Engineer: The target is a YHS domain-containing protein, or possibly one domain of it, and the design is an 82-residue minibinder.

Target sequence: MLDSGRSVSQARPFRAAILALALALGPAAAGAAQDYGLTTQRVVVDPLSGIALFGYDPVAYFVDGKPVPGSPDHEWRWSGATWRFASAANKAEFQRAPESFAPAYGGYDADAVLRRSPVAADPSVFAVRDERLFLFRSPEARDAFFATGGPAAADQIWPGLLAELSP

Starting binder: MARIEYVYKVRSGNVLRLGVRDVETGERYFLAVEPPEEPEEVVADVETEEGPKRFRVFLRRSKKPPDPKRGPNFDVEKVELL

What is the site like?

Analyst: It is mostly helical, with a nonpolar patch formed by target V59, F62, V63, A89 and F101. Polar residues such as E93, R96, S100, D130 and E131 lie around it, and the binder meets it mainly with its first three strands. All structures and binding effects here are computed predictions, not experimental findings.

Engineer: The first trial is N73->S, in a binder loop. Could it give a tighter hold on the target?

Analyst: No, the predicted hold stays similar. Neither asparagine nor serine makes a lasting contact with the target, although the binder settles a little differently. The starting design remains the parent sequence, the best so far, on which the next mutation is made.

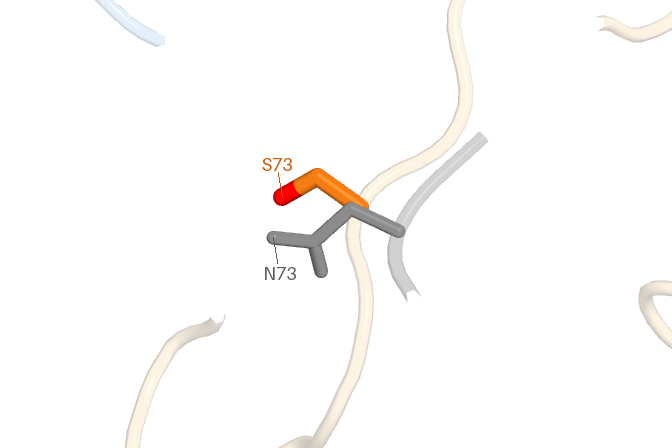
N73->S, with no target residue close enough to draw; close-ups show the old side chain in gray, the new one in orange and target residues in blue. In every panel, a dashed line is a polar contact in that particular model; the description keeps to bonds found in a majority of the models.

Engineer: Does V10->M, in the first strand, make this a weaker binder?

Analyst: Yes, far weaker in the prediction. Binder V10 nestles against target F62, S100 and F101, whereas the methionine variant has no reliably modelled placement. A short, branched side chain suits a strand, and the longer methionine may not fit this space. Valine stays.

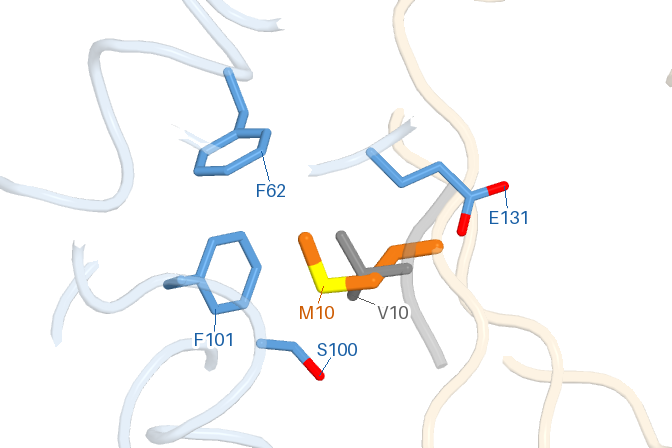
V10->M with target F62, S100, F101 and E131.

Engineer: If the parent sequence acquires Y8->F, on the same strand, which way would binding move?

Analyst: Upward, the prediction says. Binder Y8 lies against target F62, V63 and F101 and hydrogen-bonds to E93. Phenylalanine loses that bond but keeps the ring contacts as the binder repositions. This suggests that the ring against the nonpolar patch matters more than the hydroxyl. F8 joins the parent sequence.

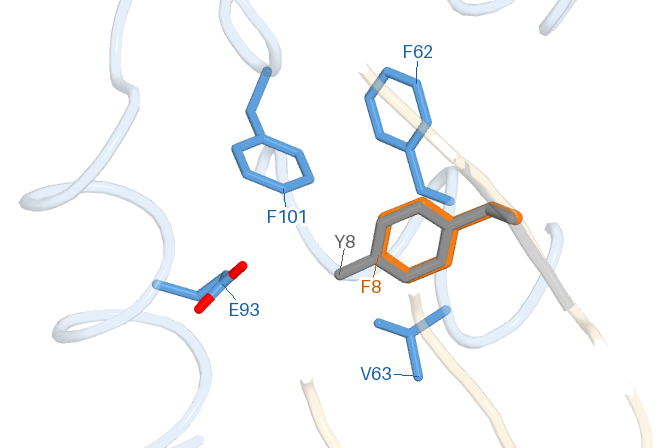
Y8->F with target F62, V63, E93 and F101.

Engineer: Could R17->Q, in the second strand, tighten the hold?

Analyst: No, the predicted hold is far looser. Binder R17 forms a salt bridge with target E93 and rests against R96, despite their like charges. Glutamine has only a hydrogen bond to E93, and the binder moves, bringing its V42 against target S7. Losing the salt bridge, the packing or both may be responsible. Arginine stays.

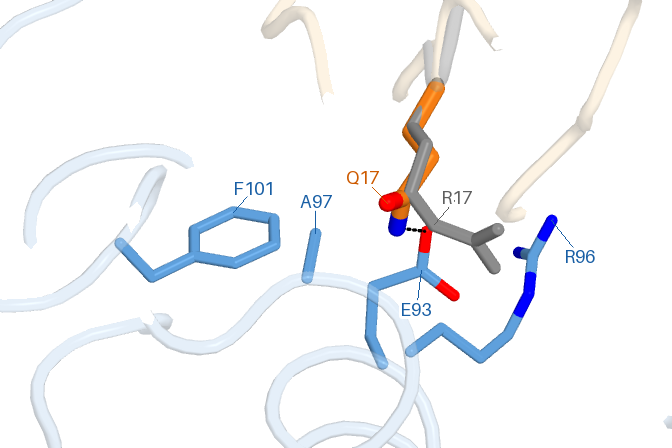
R17->Q with target E93, R96, A97 and F101, the old binder overlaid on the new pose.

Engineer: Does F30->L, in the third strand, weaken binding?

Analyst: Yes, predicted binding is much weaker. Binder F30 spans target V59, V63, A89 and E93, and with leucine the binder's position becomes uncertain. Leucine is nonpolar too, but is smaller and lacks the flat ring, so it probably cannot cover the same surface. It is dropped.

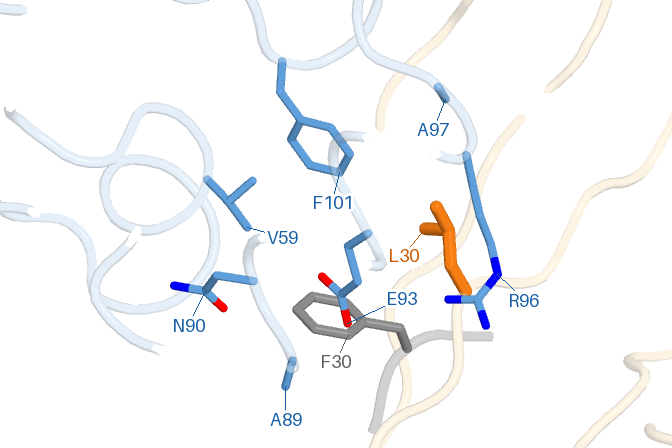
F30->L with target V59, A89, N90, E93, R96, A97 and F101.

Engineer: And with F30->W, which direction would binding take?

Analyst: Sharply downward, by the prediction. Again no dependable arrangement emerges to replace phenylalanine's contacts. Tryptophan is aromatic, but its double ring may be too bulky. With a smaller and a larger side chain both faring badly, the spot appears to select for shape, and F30 stays.

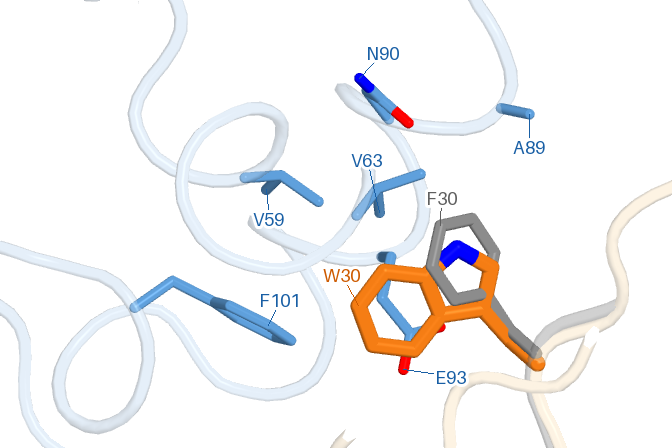
F30->W with target V59, V63, A89, N90, E93 and F101, the variant overlaid on the earlier design's pose.

Engineer: Could R11->E, in the first strand, give a firmer grip?

Analyst: No, the modelled grip is about the same. Binder position 11 hydrogen-bonds to target S100 through the backbone, which likely explains why the bond survives a charge reversal. Glutamate sits near the like-charged target E131, while a shift brings binder S12 against target A97. The parent sequence keeps R11.

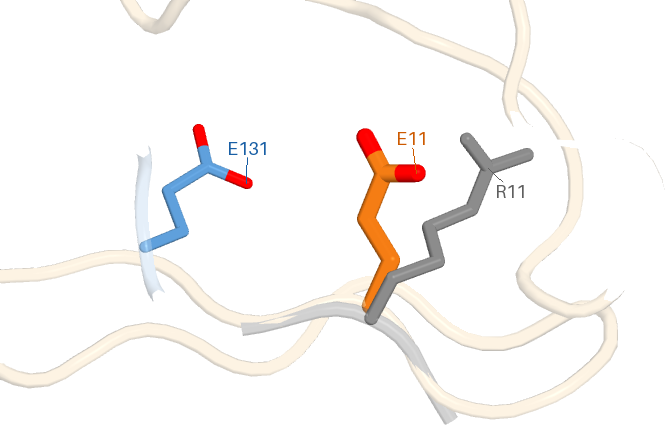
R11->E with target E131, the old binder overlaid on the new pose.

Engineer: Does R28->V, in the third strand, make it a weaker binder?

Analyst: No, a stronger one is predicted. Binder R28 leans on target V63, hydrogen-bonds to its backbone and forms a salt bridge with D64. Valine keeps only the nonpolar contact, but the binder adjusts and its R21 takes up a hydrogen bond to the V63 backbone. A compact, strand-favoring side chain may suit this spot better than a flexible, charged one. V28 is carried forward.

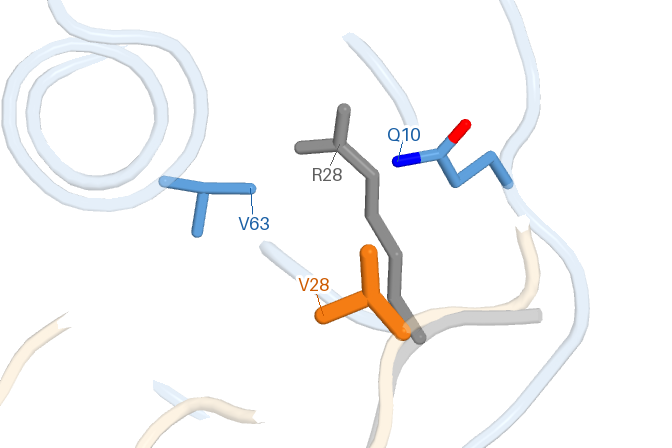
R28->V with target Q10 and V63, the old binder overlaid on the new pose.

Engineer: Suppose this parent sequence takes F8->Y, restoring the tyrosine. Where would binding go?

Analyst: Probably nowhere; the prediction stays flat. Both rings contact target F62, V63 and F101, and in the adjusted pose tyrosine shows no hydrogen bond to E93. Phenylalanine's earlier advantage therefore seems to depend on the rest of the binder. F8 is retained.

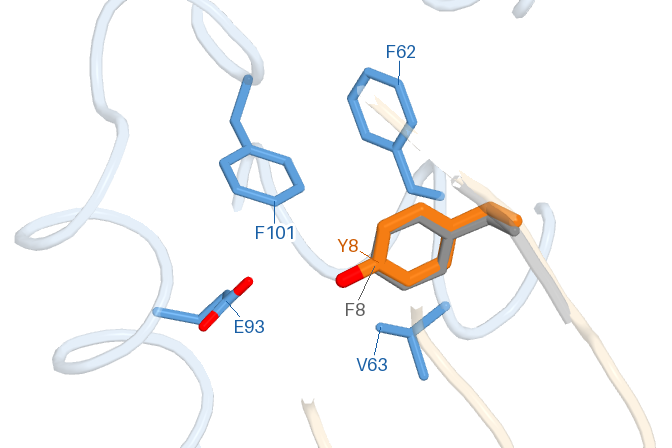
F8->Y with target F62, V63, E93 and F101.

Engineer: Could A32->Q, in the third strand, tighten the hold?

Analyst: No, a similar hold is expected. The binder moves somewhat, but neither alanine nor the longer, polar glutamine engages the target consistently. Glutamine's amide apparently finds no partner there, and A32 stays.

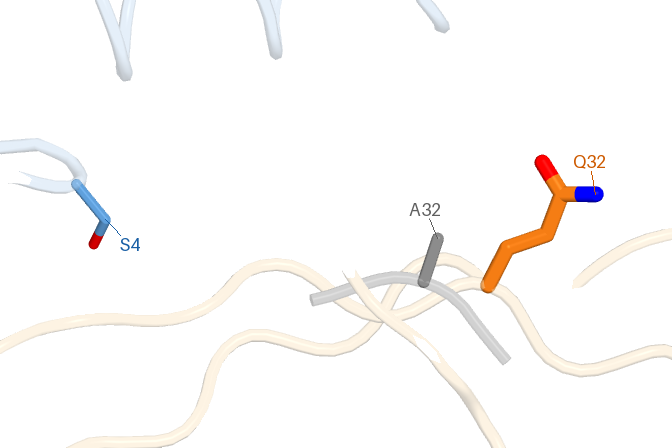
A32->Q with target S4.

Engineer: Does F74->P, in a binder loop, weaken binding?

Analyst: No, predicted binding is stronger. Neither residue has a persistent target contact, though the binder resettles and its R17 now lies against target E93 as well as pairing with its charge. Proline restricts the backbone and might steady the loop, but the contacts at position 74 don't explain the gain. P74 enters the parent sequence.

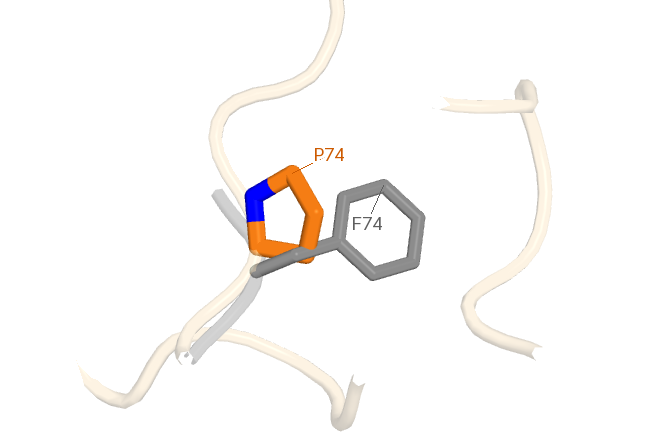
F74->P, with no target residue close enough to draw.

Engineer: If the first strand acquires F8->W, which way would binding move?

Analyst: Steeply downward, according to the prediction. Phenylalanine fits against target F62, V63 and F101, but the tryptophan variant cannot be placed with confidence. Since phenylalanine and tyrosine are both accommodated, the likely limit is a single ring. F8 stays.

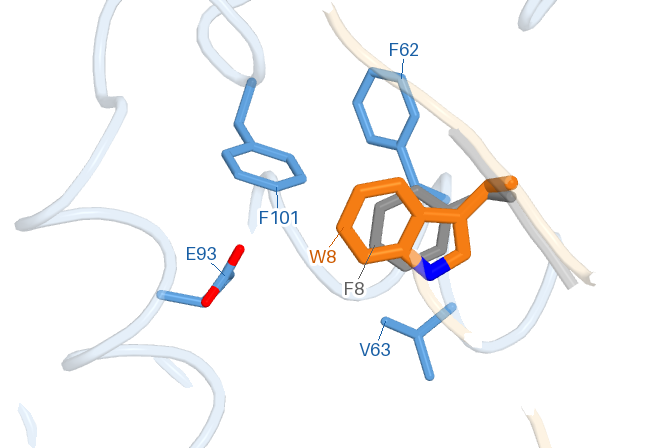
F8->W with target F62, V63, E93 and F101.

Engineer: Could R17->H, in the second strand, give a tighter hold?

Analyst: No, the computed hold is much the same. Histidine gives up arginine's salt bridge and packing with target E93, but also avoids the like-charge pairing with R96. It rests on R96 and A97, and binder S12 comes against A97 too. So the salt bridge looks replaceable. Arginine and histidine both lie against R96 while glutamine does not, which may be the distinction, though glutamine appears in an earlier parent sequence. R17 remains.

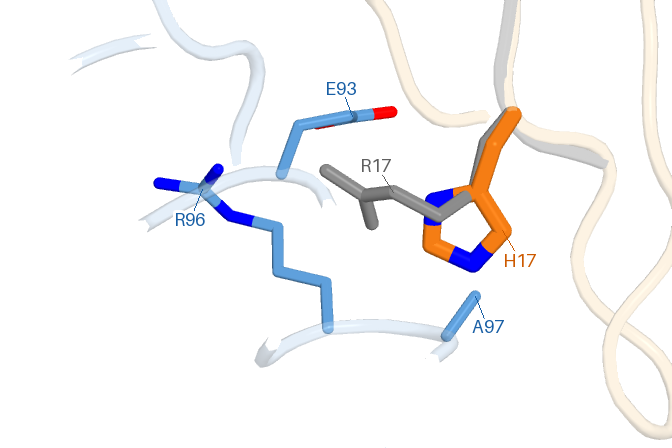
R17->H with target E93, R96 and A97, the old binder overlaid on the new pose.

Engineer: Does S12->G, in the first strand, make the binder weaker?

Analyst: No, predicted binding is essentially unchanged. Binder S12 only grazes target R96, A97 and S100, and glycine just brushes A97 and S100. As the binder moves, its R17 loses the packing against target E93, with no clear cost. Serine seems to contribute little, but stays in the parent sequence.

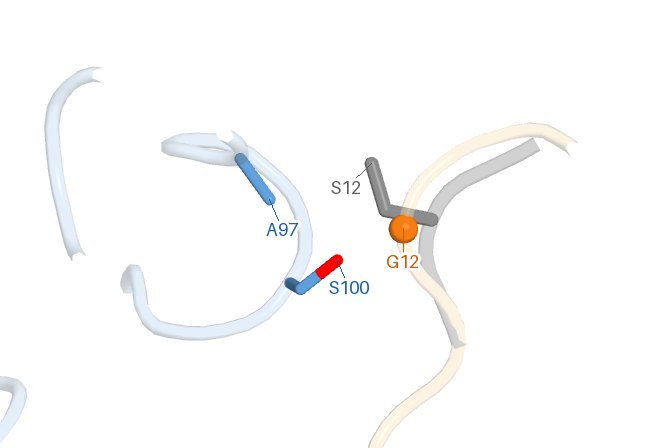
S12->G with target A97 and S100, the old binder overlaid on the new pose.

Engineer: Were the third strand to take V28->A, where would binding head?

Analyst: Downward, the prediction indicates. Binder V28 sits firmly against target V63, which alanine hardly reaches in the altered pose. Valine's advantage over arginine is thus probably more than the removal of a long side chain: some nonpolar bulk seems needed. V28 is kept.

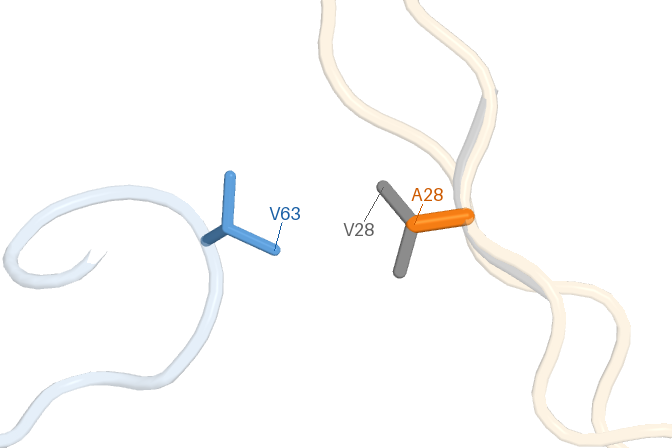
V28->A with target V63, the old binder overlaid on the new pose.

Engineer: Could E34->K, in a binder loop, strengthen the hold?

Analyst: No, the predicted hold stays similar. The binder's placement changes, but neither glutamate nor lysine keeps in touch with the target, so the reversed charge presumably has little to act on. E34 stays.

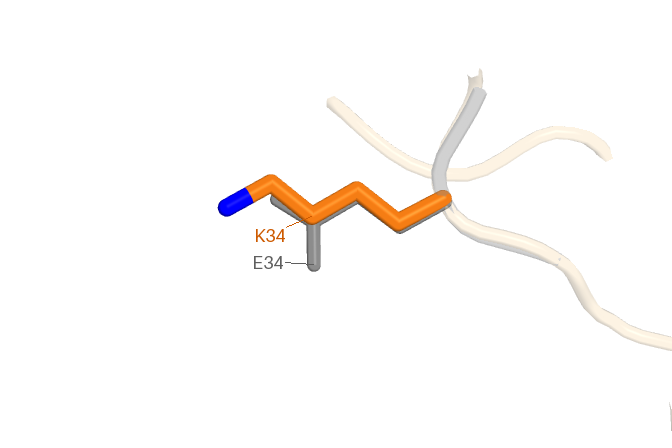
E34->K, with no target residue close enough to draw, the old binder overlaid on the new pose.

Engineer: Which design comes out best overall?

Analyst: The one carrying Y8->F, R28->V and F74->P. It is predicted to bind far better than the start, with a confidently modelled interface.

Final binder: MARIEYVFKVRSGNVLRLGVRDVETGEVYFLAVEPPEEPEEVVADVETEEGPKRFRVFLRRSKKPPDPKRGPNPDVEKVELL

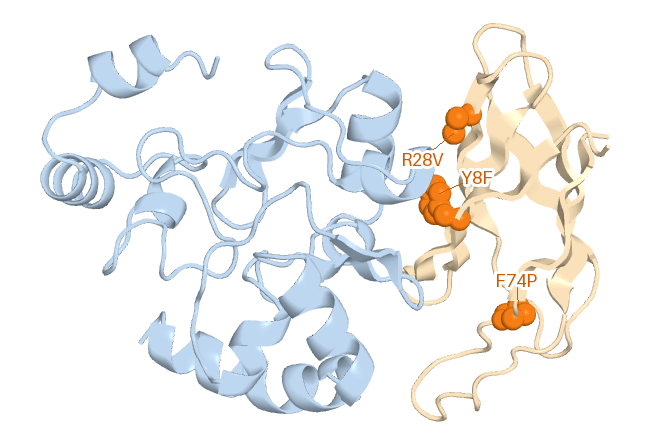
The whole final complex, with the target in pale blue, the binder in pale orange and side chains that differ from the start as orange spheres.

Engineer: What does this target want from a binder?

Analyst: The predictions favor closely fitted nonpolar side chains on the binder's strands. Position 8 takes a single aromatic ring, phenylalanine or in some settings tyrosine, against target F62, V63 and F101. Position 10 favors valine against F62, S100 and F101, position 28 valine against V63, and position 30 phenylalanine across V59, V63, A89, N90 and E93.

At the rim, arginine or histidine at binder position 17 lies against target R96, and position 11 bonds to S100 through the backbone with either charge. Binder V7 contacts target V63, while binder K9 and K64 pair with target E131 and D130, though no trial tests these. Away from the site, proline is favored at binder position 74, for uncertain reasons.

The predictions argue against excess length or bulk, as with binder W8, M10 or W30, against undersized side chains such as A28 or L30, and against glutamine at position 17.